Interviewer: How does a small protein grip a surface where greasy patches sit among charged side chains and an exposed loop backbone? That is the problem posed by this site on a polymerase nucleotidyl transferase domain-containing protein from unclassified Bacteroidota.

The target sequence is: MRIFDLIVILTLESKDKILNQIRTSVLEILPGSEIILFGSRARNDADDSSDYDLLIILNSSLHSAERLKFQALIRKKLAVQNILADIIVQSRSDIELKKNLPGHIVRSALKEGVSV

The starting minibinder is: MSEMERKLERAFEEAFADDSPAGRDEIVRLFRSAPPDEARELFFFAIEEGQYFQPEARREFAARIRAAYRARQ

Backbone model:
Amino acid sequence: MRIFDLIVILTLESKDKILNQIRTSVLEILPGSEIILFGSRARNDADDSSDYDLLIILNSSLHSAERLKFQALIRKKLAVQNILADIIVQSRSDIELKKNLPGHIVRSALKEGVSV
Amino acid sequence: MSEMERKLERAFEEAFADDSPAGRDEIVRLFRSAPPDEARELFFFAIEEGQYFQPEARREFAARIRAAYRARQ
């Protein structure tokens, strides 16, 4: 095995570990949610200093205060693991209302995002 | 909800619908005109709502609102 092959393998395994940490952390707080990574990390044009942009989709609606509370809890849980993330929680009904608004982050998240 | 908060809410709706710098400019203008006794509440409202702009616009908008709020201190 060449040194370059080992570096590539270890890099890919590190990214898989981070995505698994994100999935585990989010599902512990919001079971049954769907997680979409978007932004520069989804496009693979980020450097290692870029934040992770995460859209978390719930089947049921939450009051805005509860939504903000979960966003803060998830951000803190990931930060303890050295994962800096911007968290947006939306219900599926919120998504339907906002997915066609050009200025809303949900539209871009659905267009360019990848499932975690 | 105050009359100024309703004005800001409508301005955000327009800015989201069009994705234009003019819409975000209007929000900043309205915030700067806010009564002094509402400035702190409207600051938090604007920061909260501004998180839903596209990523680059989100960052630029938040910086403008923070700068406008500091100028009022």

Designer: Every structure and binding effect here is computed, with nothing measured. Initially, the binder's Phe16 and Tyr52 make backbone hydrogen bonds to the target's Gly103 and Ile105, while its Arg58 pairs with the target's Asp53 and Asp86. Each variant alters the binder and is compared with the best design so far.

Interviewer: What about alanine 17 to glycine, glutamate 48 to aspartate, phenylalanine 53 to tryptophan and arginine 58 to histidine?

Designer: Predicted binding is greatly reduced, with no reliable pose. Histidine probably cannot sustain Arg58's salt bridges, but any of these replacements could be responsible.

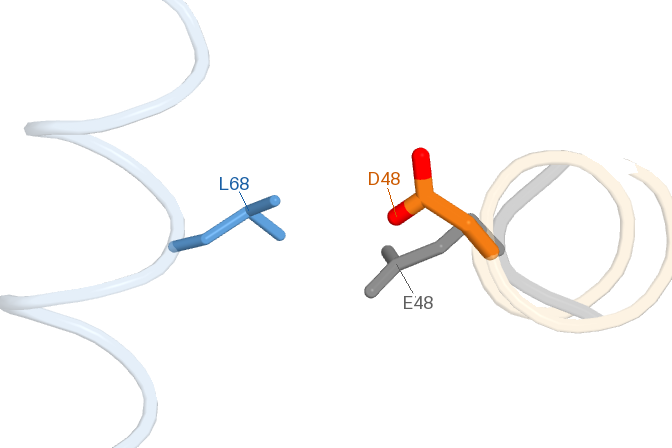
Glutamate 48 to aspartate near target Leu68, overlaid on the earlier pose, with old side chains gray, new ones orange and target residues blue. Dashes in these pictures mark polar contacts in a single prediction; the description keeps to bonds found in a majority of the models.

Interviewer: And alanine 15 to isoleucine, glutamate 48 to aspartate, glutamine 54 to glutamate and proline 55 to lysine?

Designer: Predicted binding is essentially unchanged, so the starting design stays. In a shifted pose, Asp48 pairs with target Arg67 and Lys55 with target Asp86, while position 54 loses its hydrogen bonds. Gains and losses may cancel.

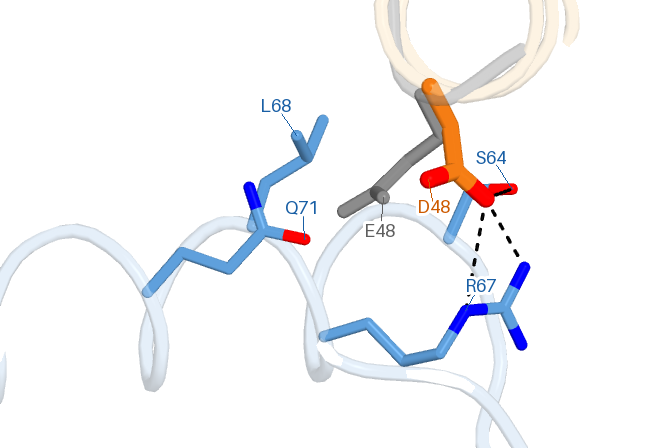
Glutamate 48 to aspartate near target Ser64, Arg67 and Leu68, with the old binder overlaid on the new pose.

Interviewer: Phenylalanine 53 to alanine, alone?

Designer: Predicted affinity decreases sharply, and no dependable pose emerges. Phe53 only grazes the target's Gly103 and Ile105, so its contacts don't explain this.

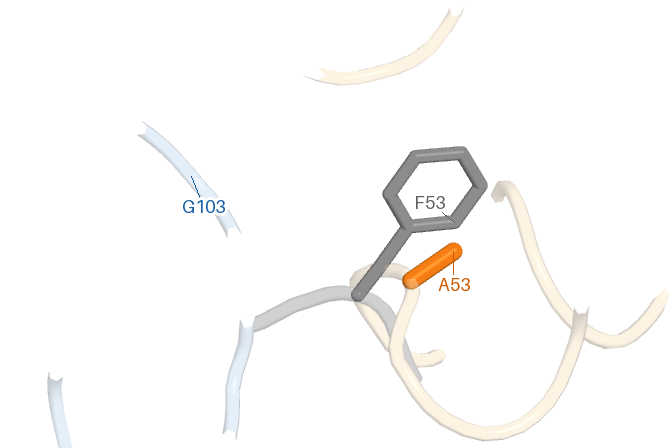
Phenylalanine 53 to alanine beside target Gly103.

Interviewer: And phenylalanine 53 to arginine?

Designer: That is predicted to be very harmful too, leaving the pose uncertain. Length evidently cannot substitute for the ring, which may support the binder's own loop.

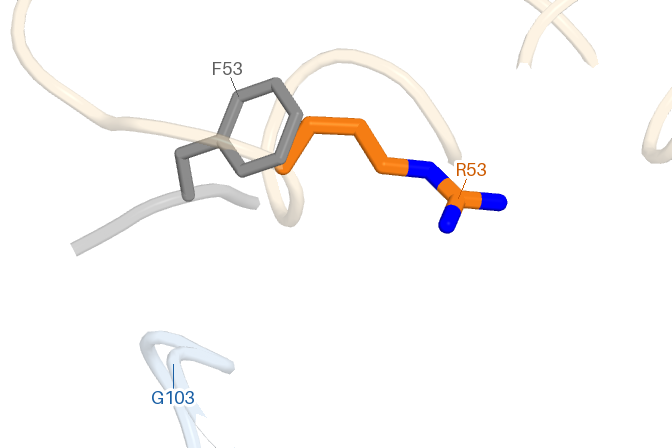
Phenylalanine 53 to arginine beside target Gly103.

Interviewer: What does tyrosine 52 to histidine do?

Designer: Predicted binding is greatly improved, making this the best design so far. Histidine keeps tyrosine's backbone bond and its packing against the target's Ile88 and His104, and adds hydrogen bonds to target Gln90 and His104. A smaller polar side chain seems to fit better, although the binder's Gln54 loses hydrogen bonds.

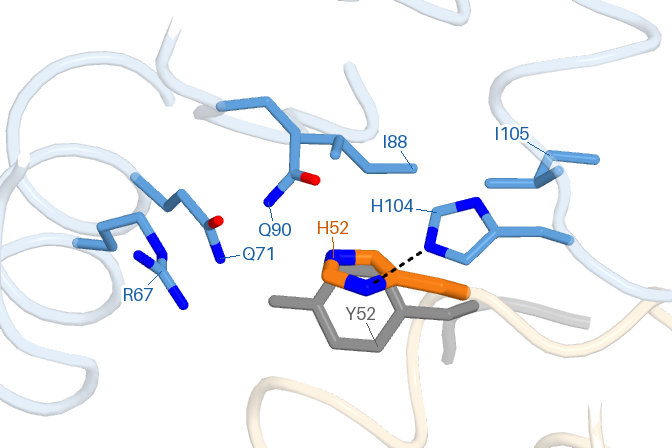
Tyrosine 52 to histidine among target Ile88, Gln90 and His104.

Interviewer: Take phenylalanine 16 to asparagine, histidine 52 to tyrosine, phenylalanine 53 to glutamine and arginine 58 to phenylalanine.

Designer: Predicted affinity decreases steeply, without a credible pose. The variant undoes the histidine gain and removes Phe53, along with the Phe16 ring that rests against the target's Leu101 and His104.

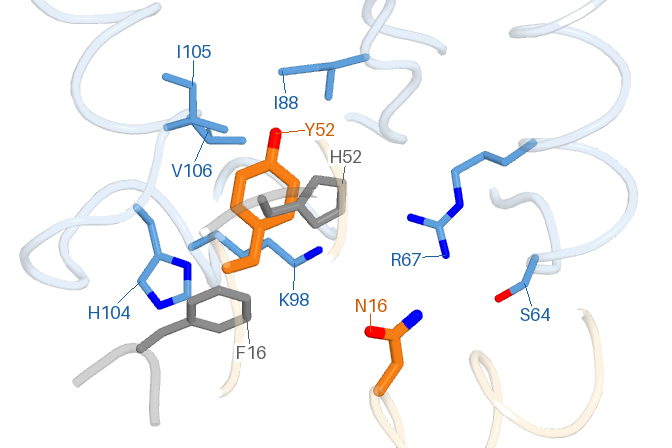
Histidine 52 to tyrosine and phenylalanine 16 to asparagine near target Lys98 and His104.

Interviewer: How about alanine 17 to arginine?

Designer: It is predicted to be helpful, and carries forward. Alanine hardly reaches target Leu101, whereas arginine packs against it, probably using its long hydrocarbon stem. The binder's Glu13 now touches that leucine too.

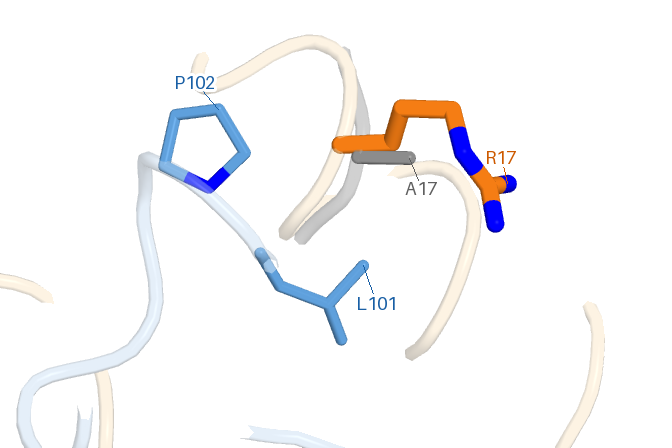
Arginine replacing alanine 17 beside target Leu101 and Pro102.

Interviewer: Arginine 17 to tryptophan, glutamine 51 to lysine, histidine 52 to leucine and phenylalanine 53 to asparagine?

Designer: Predicted binding is much reduced, with no settled placement. Leucine cannot make His52's side-chain hydrogen bonds, and Gln51's bond to target Gln71 is at risk, though losing Phe53 might suffice.

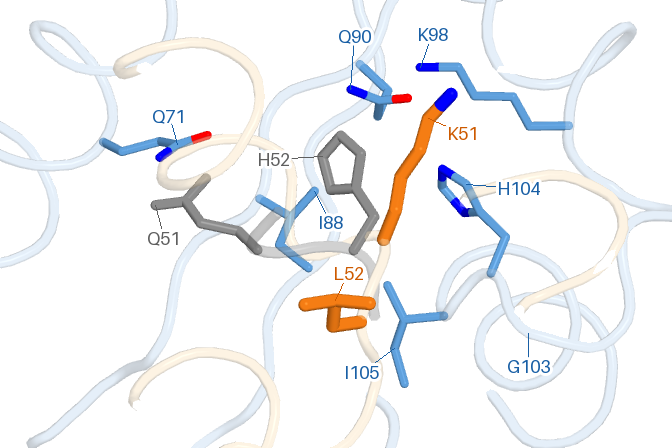
Histidine 52 to leucine and glutamine 51 to lysine near target Gln71 and His104, overlaid on the earlier pose.

Interviewer: What follows from glutamate 9 to aspartate, glutamate 49 to arginine, histidine 52 to glutamate and arginine 72 to lysine?

Designer: Predicted affinity increases, and all are kept. Glu52 gives up contact with the target's Ile88 and Gln90 but pairs with its Arg67 and still bonds to its His104. Asp9 gains a hydrogen bond to target Ser64. Arg49 trades a salt bridge to target Lys98 for packing on target Leu68, despite nearby positive charges. Lys72 makes no lasting contact. No single replacement can claim the gain.

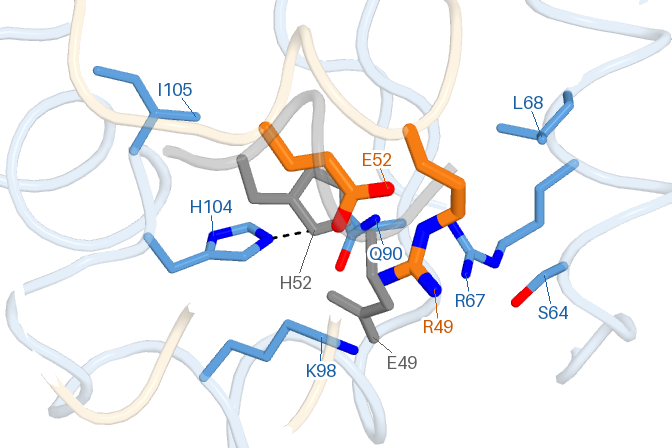
Histidine 52 to glutamate and glutamate 49 to arginine near target Arg67, Leu68 and Lys98.

Interviewer: Consider arginine 17 to valine, aspartate 19 to valine, phenylalanine 45 to alanine and proline 55 to phenylalanine.

Designer: Together they are predicted to be very harmful, and the pose becomes unreliable. Phe45 covers target Leu68 and Pro55 meets target Ile105, so disturbing those nonpolar contacts may matter.

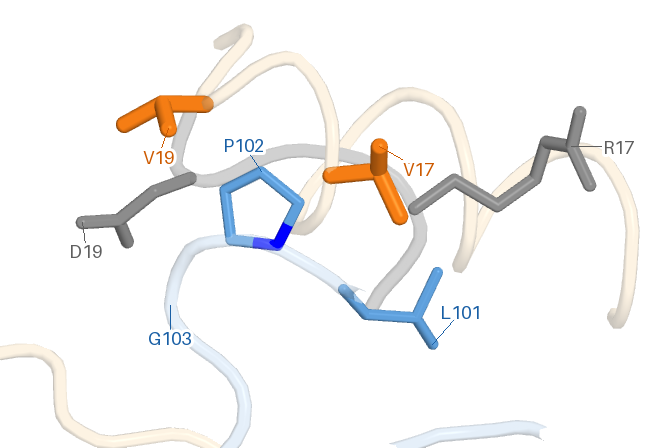
Arginine 17 to valine and aspartate 19 to valine beside target Leu101, Pro102 and Gly103.

Interviewer: Aspartate 19 to glutamate, phenylalanine 44 to tyrosine, glutamine 54 to proline and proline 55 to tyrosine?

Designer: Predicted affinity decreases greatly, with no trustworthy pose. In the best design so far, Gln54 bonds to the backbone of target Pro102 and His104. Proline cannot donate such bonds, and moving a proline may also reshape the binder's loop.

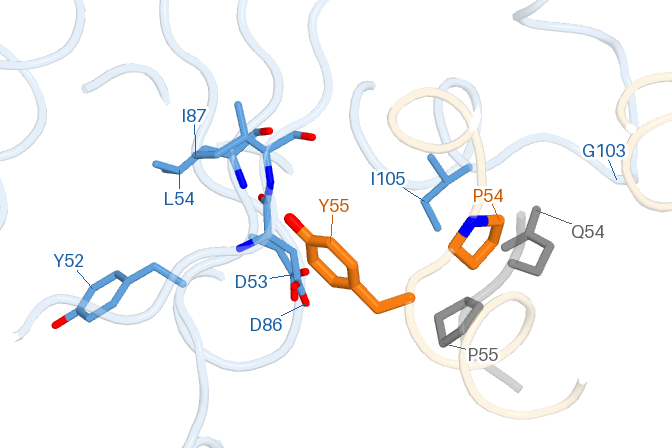
Glutamine 54 to proline and proline 55 to tyrosine near target Asp86 and Ile105, overlaid on the earlier pose.

Interviewer: What about phenylalanine 16 to tyrosine?

Designer: It is predicted to be harmless, but is not adopted. Tyrosine preserves the contacts with target Gly103 and His104 and also touches target Lys98, suggesting room for a hydroxyl but little reward.

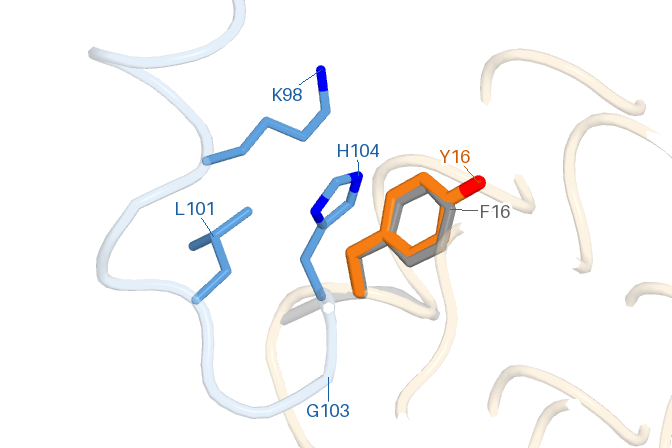
Phenylalanine 16 to tyrosine among target Lys98, Gly103 and His104.

Interviewer: Aspartate 19 to isoleucine, leucine 30 to phenylalanine, glutamate 52 to tyrosine and alanine 67 to glutamate?

Designer: Predicted binding is severely reduced, leaving no clear pose. Tyrosine forfeits Glu52's salt bridge to target Arg67. The other positions have little or no target contact, but could affect the binder's fold.

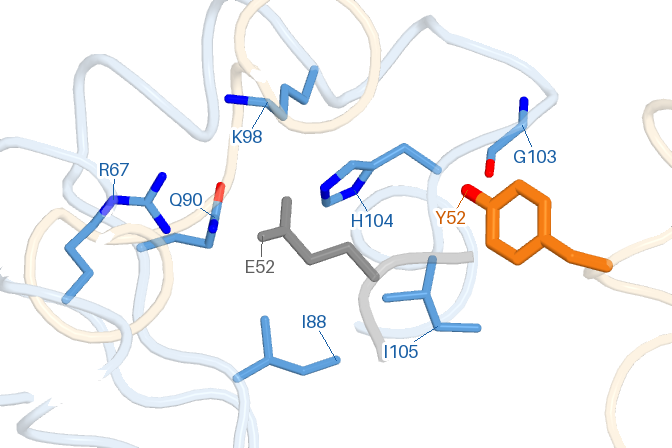
Glutamate 52 to tyrosine near target Arg67 and His104, overlaid on the earlier pose.

Interviewer: And methionine 1 to phenylalanine, glutamate 48 to leucine, arginine 49 to tyrosine and phenylalanine 53 to alanine?

Designer: A large decrease in affinity is predicted, with no convincing placement. Leucine cannot reproduce Glu48's polar bonds to the target's Gln71 and Arg75, and Ala53 is already costly alone.

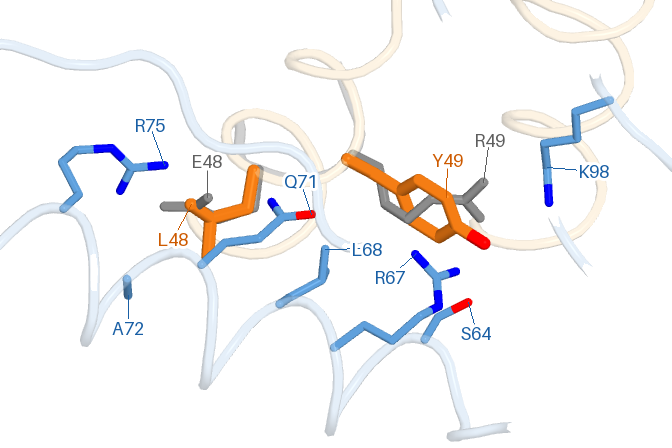
Glutamate 48 to leucine and arginine 49 to tyrosine near target Leu68, Gln71 and Arg75, overlaid on the earlier pose.

Interviewer: Arginine 17 to isoleucine, glutamate 52 to tyrosine, glutamine 54 to threonine and arginine 58 to lysine?

Designer: This set is predicted to be very harmful, and its pose is doubtful. Position 52 loses its charge, and lysine may bridge the target's Asp53 and Asp86 less well than arginine.

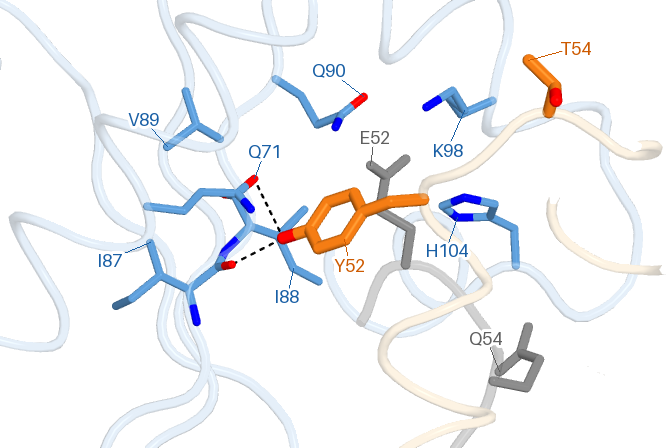
Glutamate 52 to tyrosine and glutamine 54 to threonine near target Ile88, Gln90 and His104.

Interviewer: What happens with only glutamate 52 to tryptophan?

Designer: Predicted affinity decreases markedly. Tryptophan keeps the backbone bond and packs against target Gln90 and His104, but the salt bridge to target Arg67 and hydrogen bond to His104 disappear. The binder's Asp9, Phe44 and Phe45 also lose contacts. Bulk appears a poor substitute for polar pairing here.

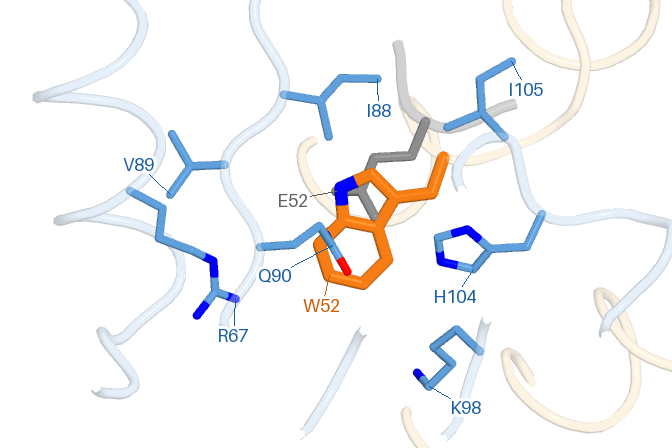
Glutamate 52 to tryptophan among target Arg67, Gln90 and His104.

Interviewer: Glutamate 13 to aspartate, glutamine 51 to leucine, glutamine 54 to asparagine and alanine 71 to arginine?

Designer: Predicted binding is improved, and these carry forward. Leu51 packs against target Asp86, which glutamine only brushed. Asn54 retains just the bond to target Pro102, and Arg71 has no steady partner. Position 13 releases target Lys98, which now pairs with the binder's Glu52. That exchange may help, but nothing isolates it.

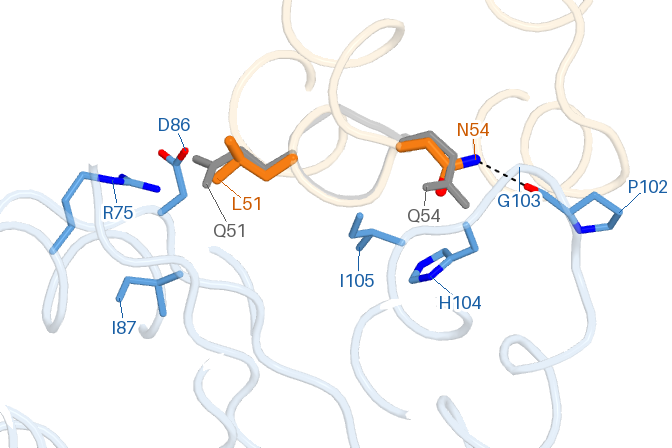
Glutamine 54 to asparagine and glutamine 51 to leucine near target Asp86 and Pro102.

Interviewer: And arginine 49 to glutamate, leucine 51 to glutamine, glutamate 52 to tyrosine and asparagine 54 to aspartate?

Designer: Predicted binding is greatly reduced, with no secure pose. Tyrosine sacrifices the salt bridges to target Arg67 and Lys98, and aspartate lacks asparagine's hydrogen bond donor. Either could contribute.

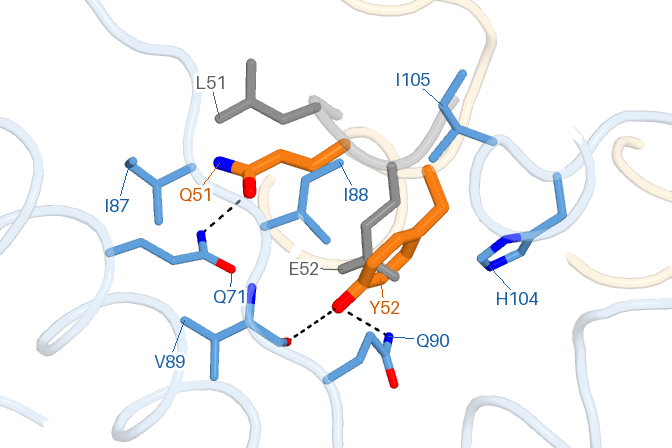
Glutamate 52 to tyrosine and leucine 51 to glutamine near target Gln71, Ile88 and His104.

Interviewer: Which design comes out best overall?

Designer: The variant that introduces Leu51 and Asn54, with a confidently modelled interface and predicted binding greatly improved over the start.

Its sequence is: MSEMERKLDRAFDEAFRDDSPAGRDEIVRLFRSAPPDEARELFFFAIERGLEFNPEARREFAARIRAAYRRKQ

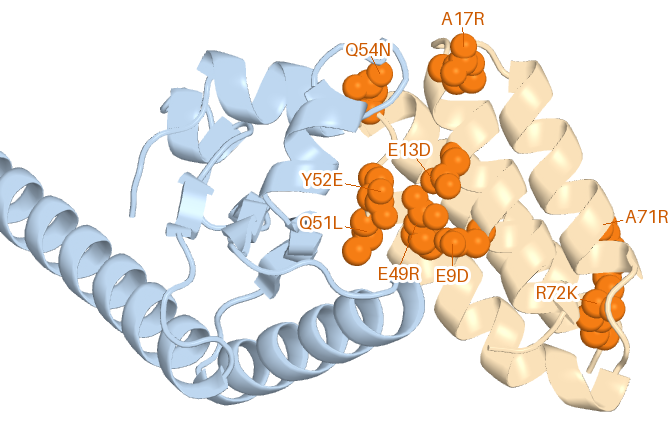
The final complex, with the target pale blue, the binder pale orange and side chains that differ from the start as orange spheres.

Interviewer: So what does this target want from a binder?

Designer: The predictions favor a modest-sized polar side chain at binder position 52, with glutamate reaching the target's Arg67, Lys98 and His104. They favor an aromatic ring at 16, and backbone bonds from 16 and 52 to target Gly103 and Ile105. Arginine at 17 helps in the setting where it appears alone.

Other features have less direct support. Phe44 and Phe45 cover target Leu68, Glu48 pairs with target Arg75, and Arg58 bridges the target's Asp53 and Asp86. Asp9 bonds to target Ser64, an amide at 54 to target Pro102, and Leu51 and Pro55 add packing.

The predictions argue against large aromatics at 52 and against replacing Phe53, however little it touches the target.